Side-chain changes in a minibinder for a Listeria regulator-related protein

The target was a transcriptional regulator-related protein from Listeria, possibly a single domain of it. Its binding site combined hydrophobic residues from helices and strands with a loop rich in arginine and glutamine.

Target sequence: MINLERKEKKLVINIREICEENNISMSELARLSDIEPSKISALANGKRQRLQVAHIERICETLNIYDANKLFTILDVDNTIK

Starting sequence of the 68-residue minibinder: SEDADTDDDAPFTPADFQNQIAAIRFLRRFGERGGMSPENRAAVEEWAANLGREVTPEQRAELAAALQ

A model of the two together, with the target as the first chain:
């Protein structure tokens, strides 16, 4: 039996959904927000868990995002496989 | 690449810890404005606790205060 009582959480910024709603690419978002494209991609894929607030604030200001439910998703990281 | 960003496995430096506190406060402000769901609010707190598990007692108290 594998003990999974403590599930890890991963926060993912909904970059792809945000881009779709605004009809822009992630490259365009990076340019508009003055953020390196690799950092946008890392946010979109959940590769960064220690967030840089300045980047998130720029994205929100660039695209007028006010709804927390649109901004991010919390995922369970389940890595228990026999 | 030149992403000298956070290594999620590394211990918190003072700067990393301050960034984490700022992130928690920023996300909570969204909850006040955008009506964050109870699930998302609880999940943010759990996410913050997971990232702060390797902190000093003083930093843990500061993190707990930020979650109030």
């Amino acid at each position: 039996m594998i003990n999974l009582e403590r599930k890890e959480k991963k926060l993912v910024i909904n970059i792809r959904e945000i881009c779709e709603e605004n009809n822009i690419s992630m490259s365009e978002l990076a340019r508009l927000s003055d953020i390196e494209p690799s950092k946008i991609s890392a946010l979109a894929n959940g590769k960064r868990q220690r967030l840089q607030v300045a980047h998130i604030e720029r994205i929100c200001e660039t695209l007028n995002i006010y709804d927390a439910n649109k901004l991010f998703t919390i995922l369970d990281v389940d890595n228990t496989i026999k | 690449s030149e992403d000298a960003d956070t290594d999620d496995d590394a211990p918190f430096t003072p700067a990393d810890f301050q960034n984490q506190i700022a992130a928690i406060r920023f996300l909570r402000r969204f909850g006040e404005r955008g009506g964050m769901s109870p699930e998302n609010r609880a999940a943010v707190e759990e996410w913050a606790a997971n990232l702060g598990r390797e902190v000093t007692p003083e930093q843990r108290a500061e993190l707990a205060a930020a979650l109030q």

The binder's first helix and following loop lay against target Gln49 and Arg50. Its second and third helices covered the hydrophobic surface, including target Leu11, Leu51, Ile56 and Phe72. All structures and binding outcomes here were computed, and none was measured. Each candidate was compared with the parent sequence, meaning the best design up to that point.

The first candidate had valine in place of Asn40, in the third helix, and was inferior by the score. The asparagine had formed a hydrogen bond with target Asn69 and rested against Phe72. A valine side chain cannot make that bond, which may have mattered, but the candidate could not be placed reliably on the target. Asn40 stayed.

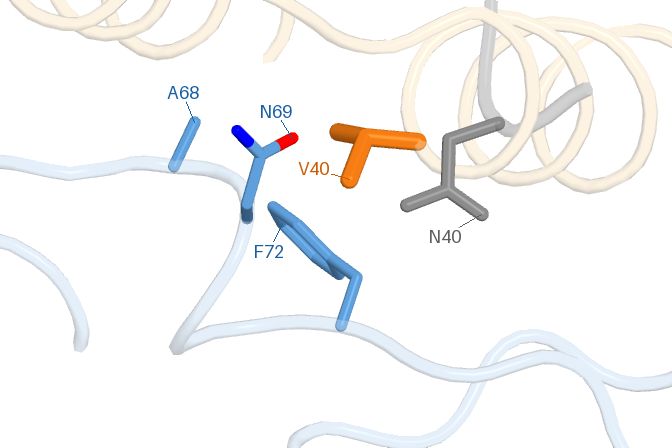
Valine (new side chain, orange) in place of Asn40 (old side chain, gray), with target Ala68, Asn69 and Phe72 in blue. In every panel, a dashed line is a polar contact in that particular model; the text goes by what most predictions agree on, which may be fewer bonds.

With serine in place of Asp7, in the loop after the first helix, predicted binding was weaker. The aspartate had bonded to target Arg50 through its backbone, which serine could also do in principle. No dependable model of the complex emerged, so the contacts left the decline unexplained. Asp7 was kept.

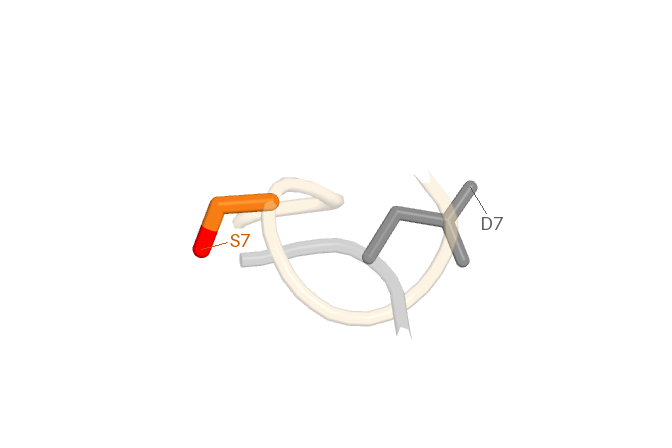
Serine in place of Asp7, with the candidate laid onto the parent's pose and no target residue close enough to be drawn.

The next candidate combined proline in place of Asp8 with methionine in place of Phe12, and it scored as inferior. In the parent's loop, Asp8 had formed hydrogen bonds with target Gln49 and Arg50, while Phe12 leaned on Arg50. Proline lacks a backbone amide hydrogen and restricts loop shape, a plausible cost, but the binding arrangement was uncertain and the two effects could not be separated. The pair was dropped.

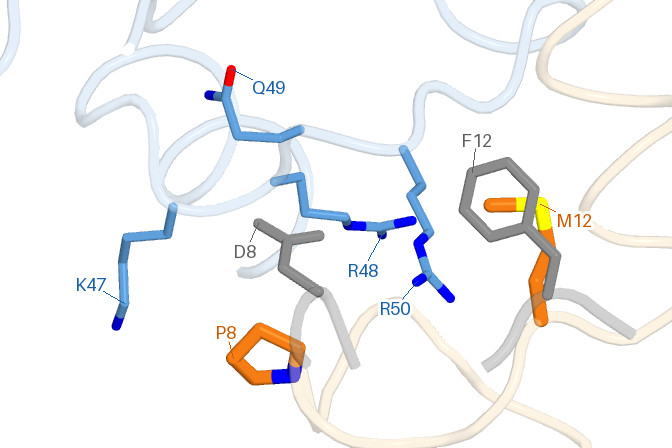
Proline in place of Asp8 and methionine in place of Phe12, superimposed on the parent's pose beside target Lys47, Arg48, Gln49 and Arg50.

Phenylalanine in place of Trp47, in the third helix, gave stronger predicted binding. The smaller ring kept tryptophan's contacts with target Leu11 and Leu51 while giving up a hydrogen bond to Gln49. Elsewhere, binder Phe26 reached target Cys60, and binder Asn40 switched its hydrogen bond from target Asn69 to the backbone of Ala68. A compact ring may have let the helices settle more comfortably. This candidate became the parent sequence.

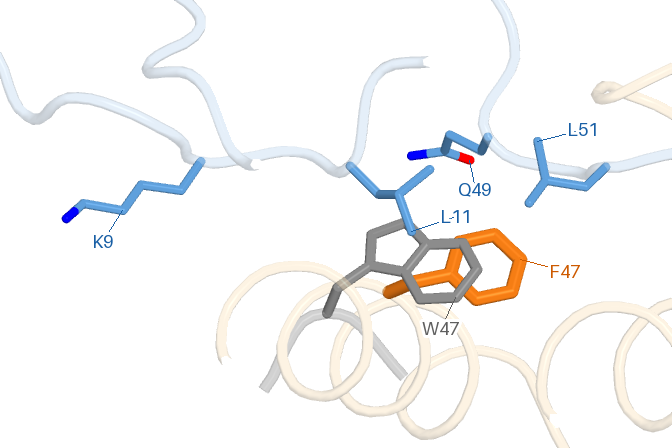
Phenylalanine in place of Trp47, with target Lys9, Leu11, Gln49 and Leu51.

Leucine in place of Asp5, together with methionine in place of Phe12, was far superior by the score. In the first helix, Asp5 had touched only target Gln52, whereas leucine also lay against Arg50 and Leu51. Methionine preserved the loop's contact with target Arg50, and binder Asp8 gained salt bridges to target Arg48 and Arg50. Broader nonpolar contact and better charge pairing could both have helped, though neither change was tested alone. Both were carried forward.

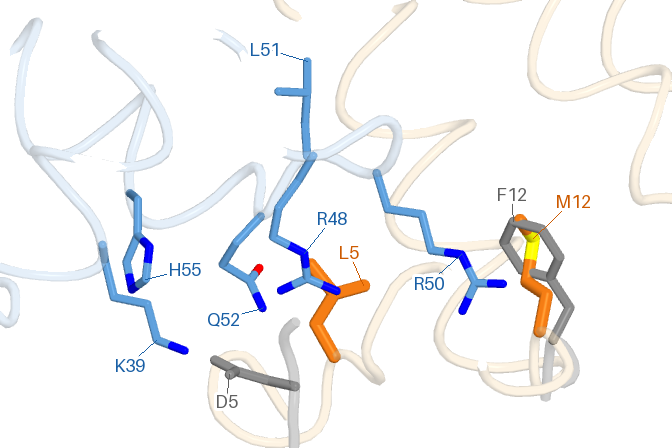
Leucine in place of Asp5 and methionine in place of Phe12, shown with target residues including Arg48, Arg50, Leu51 and Gln52.

With proline in place of Glu2 and tryptophan in place of Phe47, predicted binding became much weaker. Glu2, in the first helix, had no lasting target contact, and proline only grazed target Gln52. Tryptophan still met target Leu11 and Leu51 and bonded to the Gln49 backbone, but binder Ala22 and Ala23 lost contact with target Val53 and Leu51, respectively. The bulkier ring may have displaced the second helix, consistent with the earlier comparison at position 47, although proline could have contributed. Neither change was kept.

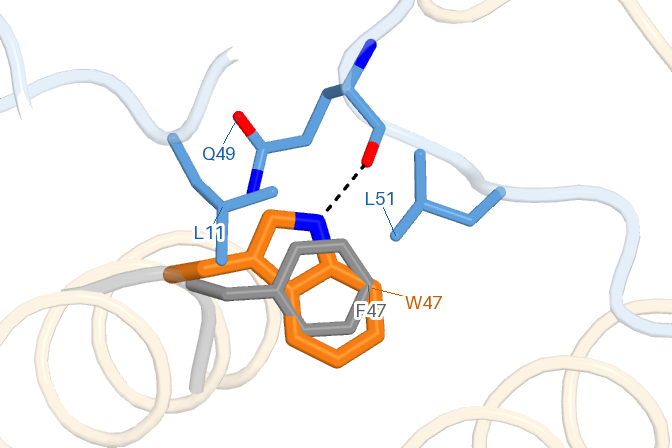
Tryptophan in place of Phe47, beside target Leu11, Gln49 and Leu51.

A candidate carrying valine in place of Ala23 and leucine in place of Phe30, both in the second helix, scored as superior. Valine retained alanine's contacts with target Leu51 and Val53 and extended to Ile56, suggesting that it filled spare hydrophobic space. Leucine met the same target residues as the ring it replaced: Tyr66, Asp67, Ala68 and Leu71. Binder Asn40 also gained a hydrogen bond to the backbone of target Asn69. The credit belonged to the pair, and both entered the parent sequence.

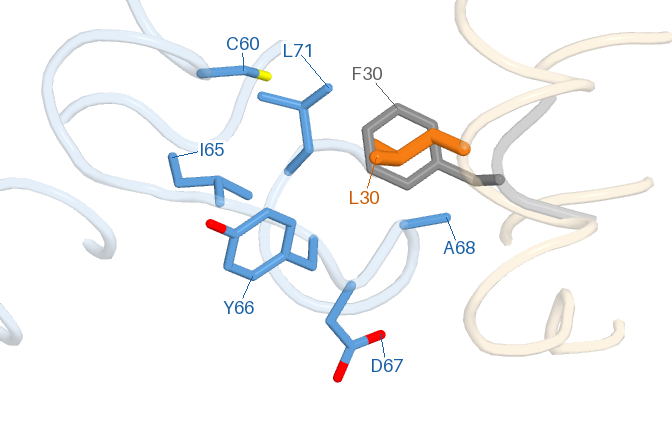
Leucine in place of Phe30, with target Cys60, Ile65, Tyr66, Asp67, Ala68 and Leu71.

In the same helix, glutamate in place of Gln20 and threonine in place of Ala22 made predicted binding much weaker. Gln20 had lain along target Arg50 and bonded to the Leu51 backbone, while Ala22 touched target Val53. Glutamate cannot donate a hydrogen bond as glutamine does, and branched threonine might crowd a close contact. Without a trustworthy model of this complex, both explanations remained tentative, and the parent stood.

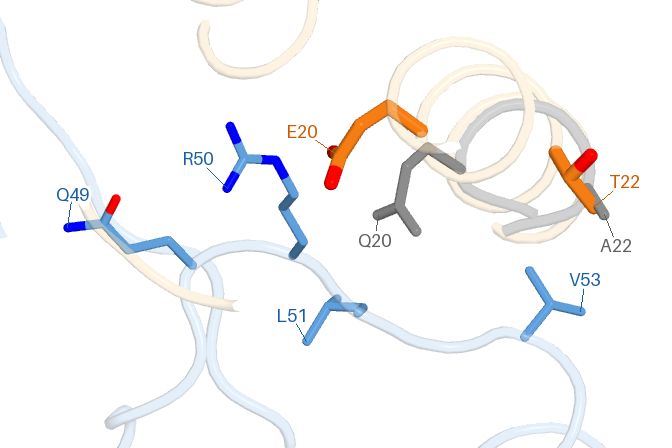
Glutamate in place of Gln20 and threonine in place of Ala22, near target Gln49, Arg50, Leu51 and Val53.

Leucine in place of Glu46, in the third helix, left the score essentially unchanged. Like glutamate, it rested against target Lys9 and Ile74, and it added Lys10, while small contacts elsewhere came and went. The carbon portion of either side chain apparently served this spot, and Glu46 was retained.

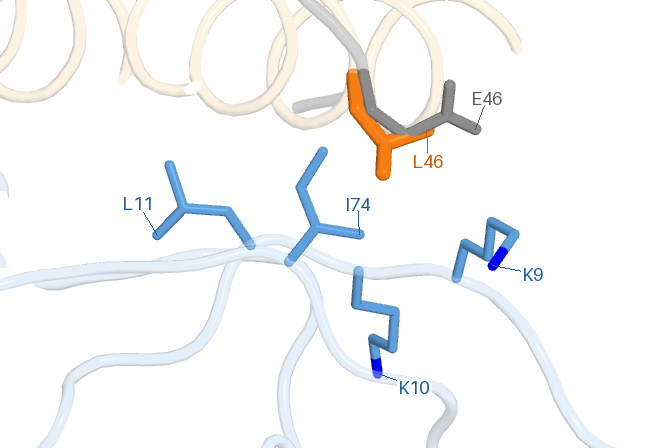
Leucine in place of Glu46, shown with target Lys9, Lys10, Leu11 and Ile74.

Tryptophan in place of Leu27, in the second helix, was inferior by the score. Both side chains contacted target Phe72, but with tryptophan, binder Leu30 lost target Asp67 and Leu71, and binder Asn40 lost its bond to the backbone of target Asn69. A new salt bridge between binder Arg29 and target Glu57 did not make up the difference. The large ring probably disturbed its neighbours' fit, and leucine stayed.

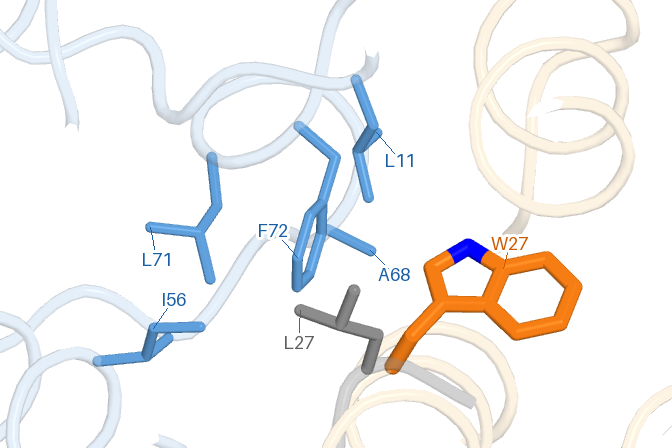
Tryptophan in place of Leu27, with target Leu11, Ile56, Ala68, Leu71 and Phe72.

With glutamine in place of Ala10 and tryptophan in place of Glu39, predicted binding was about the same. Loop position 10 kept its backbone hydrogen bond to target Arg50. In the third helix, Glu39 had only skimmed target Thr73 and Ile74, whereas tryptophan made fuller contact with Ile74. That extra contact brought no evident benefit, and neither change was adopted.

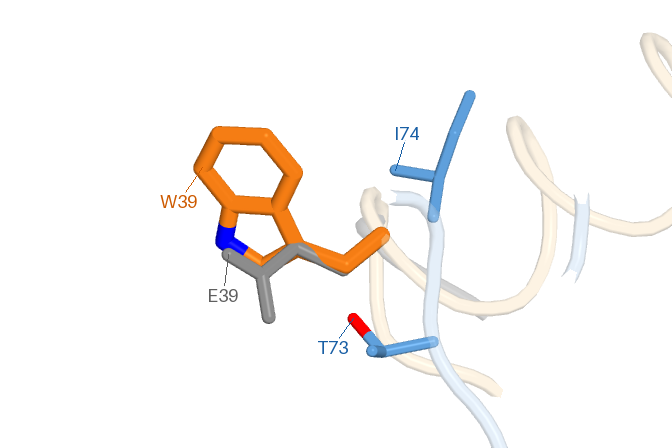
Tryptophan in place of Glu39, beside target Thr73 and Ile74.

Valine in place of Asp16, in the second helix, strengthened predicted binding. A salt bridge to target Arg50 gave way to nonpolar contact with the same residue. The first helix adjusted too: binder Thr6 lost a hydrogen bond to target Arg50 but settled against Arg50, Leu51 and Gln52, as binder Leu5 withdrew from the first two. Arginine has a hydrocarbon stretch below its charged tip, and covering it may have been worth more here than pairing with the charge. Val16 joined the parent sequence.

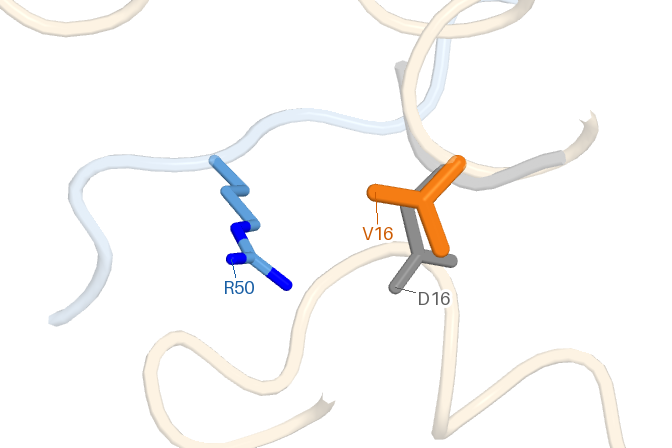
Valine in place of Asp16, next to target Arg50.

Glutamine in place of Val16, combined with glutamate in place of Asn50, proved inferior by the score. Glutamine scarcely reached target Arg50, which valine had covered. In the third helix, glutamate lost asparagine's hydrogen bond to target Gln49 and gained a salt bridge to Lys10, but also approached the like charge of target Glu8. Lost contacts or repulsion could each have been responsible, and the pair was set aside.

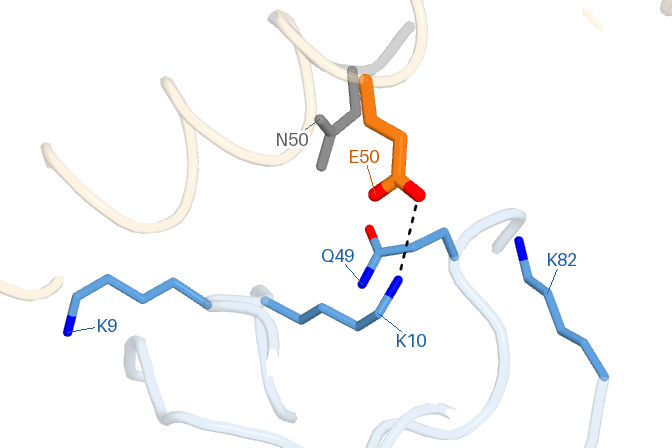
Glutamate in place of Asn50, with target Lys9, Lys10, Gln49 and Lys82.

With aspartate in place of Phe47, the candidate was far inferior by the score. The ring had nestled against target Leu11 and Leu51, while aspartate made only marginal contact with Leu11. Binder Thr6 also lost its packing along the target loop. A short, charged side chain presumably left the hydrophobic patch uncovered and was costly to remove from water. Phe47 remained.

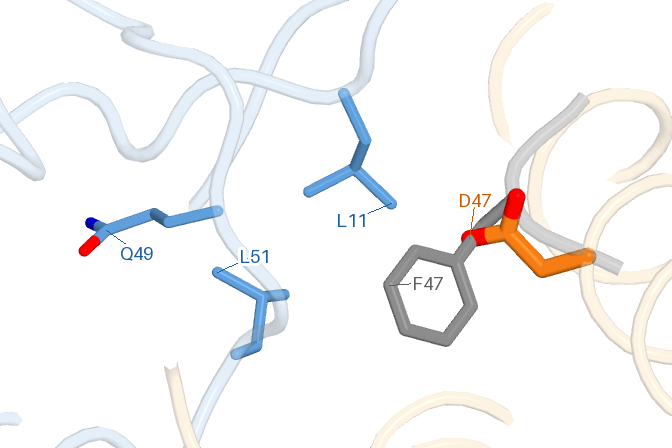
Aspartate in place of Phe47, shown with target Leu11, Gln49 and Leu51.

Glycine in place of Ala43, in the third helix, made no appreciable difference to predicted binding. Alanine had fitted against target Leu11, Phe72, Thr73 and Ile74, whereas glycine lost Phe72 and only brushed the others. The contacts did not explain why this loss was tolerated. The parent kept its alanine.

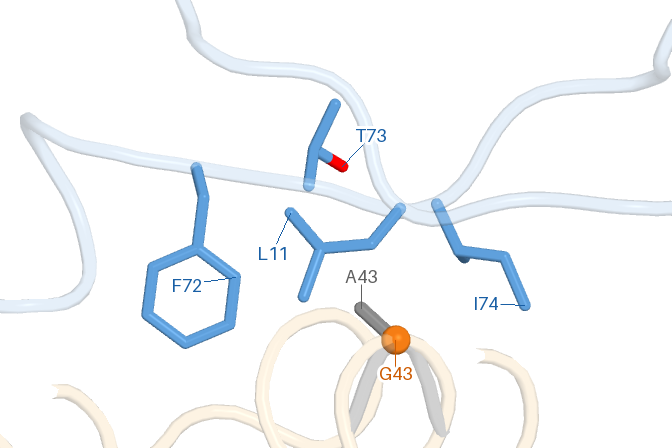
Glycine in place of Ala43, near target Leu11, Phe72, Thr73 and Ile74.

Serine in place of Ala10 scored about level with the parent sequence and was not adopted. The hydrogen bond to target Arg50 persisted, as it had with glutamine. Because it came from the binder's backbone, the side chain probably mattered little among those tried.

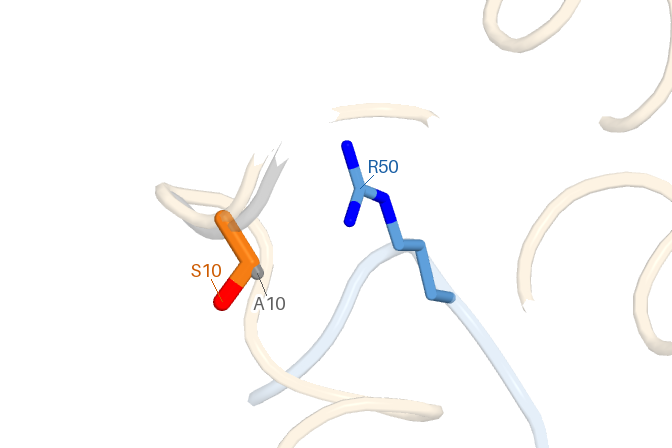
Serine in place of Ala10, beside target Arg50.

The best design overall was the candidate that introduced Val16, and its predicted binding was far stronger than that of the start. It carried Leu5, Met12, Val16, Val23, Leu30 and Phe47.

Final sequence: SEDALTDDDAPMTPAVFQNQIAVIRFLRRLGERGGMSPENRAAVEEFAANLGREVTPEQRAELAAALQ

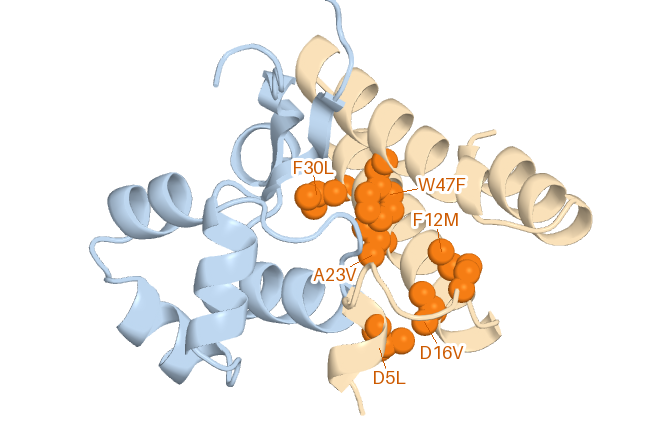
The whole final complex, with the target pale blue, the binder pale orange and side chains that differ from the start as orange spheres.

The predictions favored hydrophobic side chains of well-matched size over the target's nonpolar surface. Binder position 47 did best with phenylalanine against target Leu11 and Leu51, and position 27 with leucine against target Phe72. Binder Val23 and Leu30, favored as a pair, flanked Phe26 along the second helix. At the target's Arg50 loop, the predictions preferred valine at binder position 16 and the combination of Leu5 with Met12, although Met12 made no steady contact in the final model.

The predictions also favored keeping the binder's polar Asn40 and Asp7 and, less certainly, the hydrogen-bonding Asp8, Gln20 and Asn50, which were changed only in pairs. Positions 10, 39, 43 and 46 tolerated the alternatives tried. The choices to avoid, by these computations, were tryptophan at 27 or 47, aspartate on the hydrophobic patch at 47, and valine in place of the hydrogen-bonding Asn40.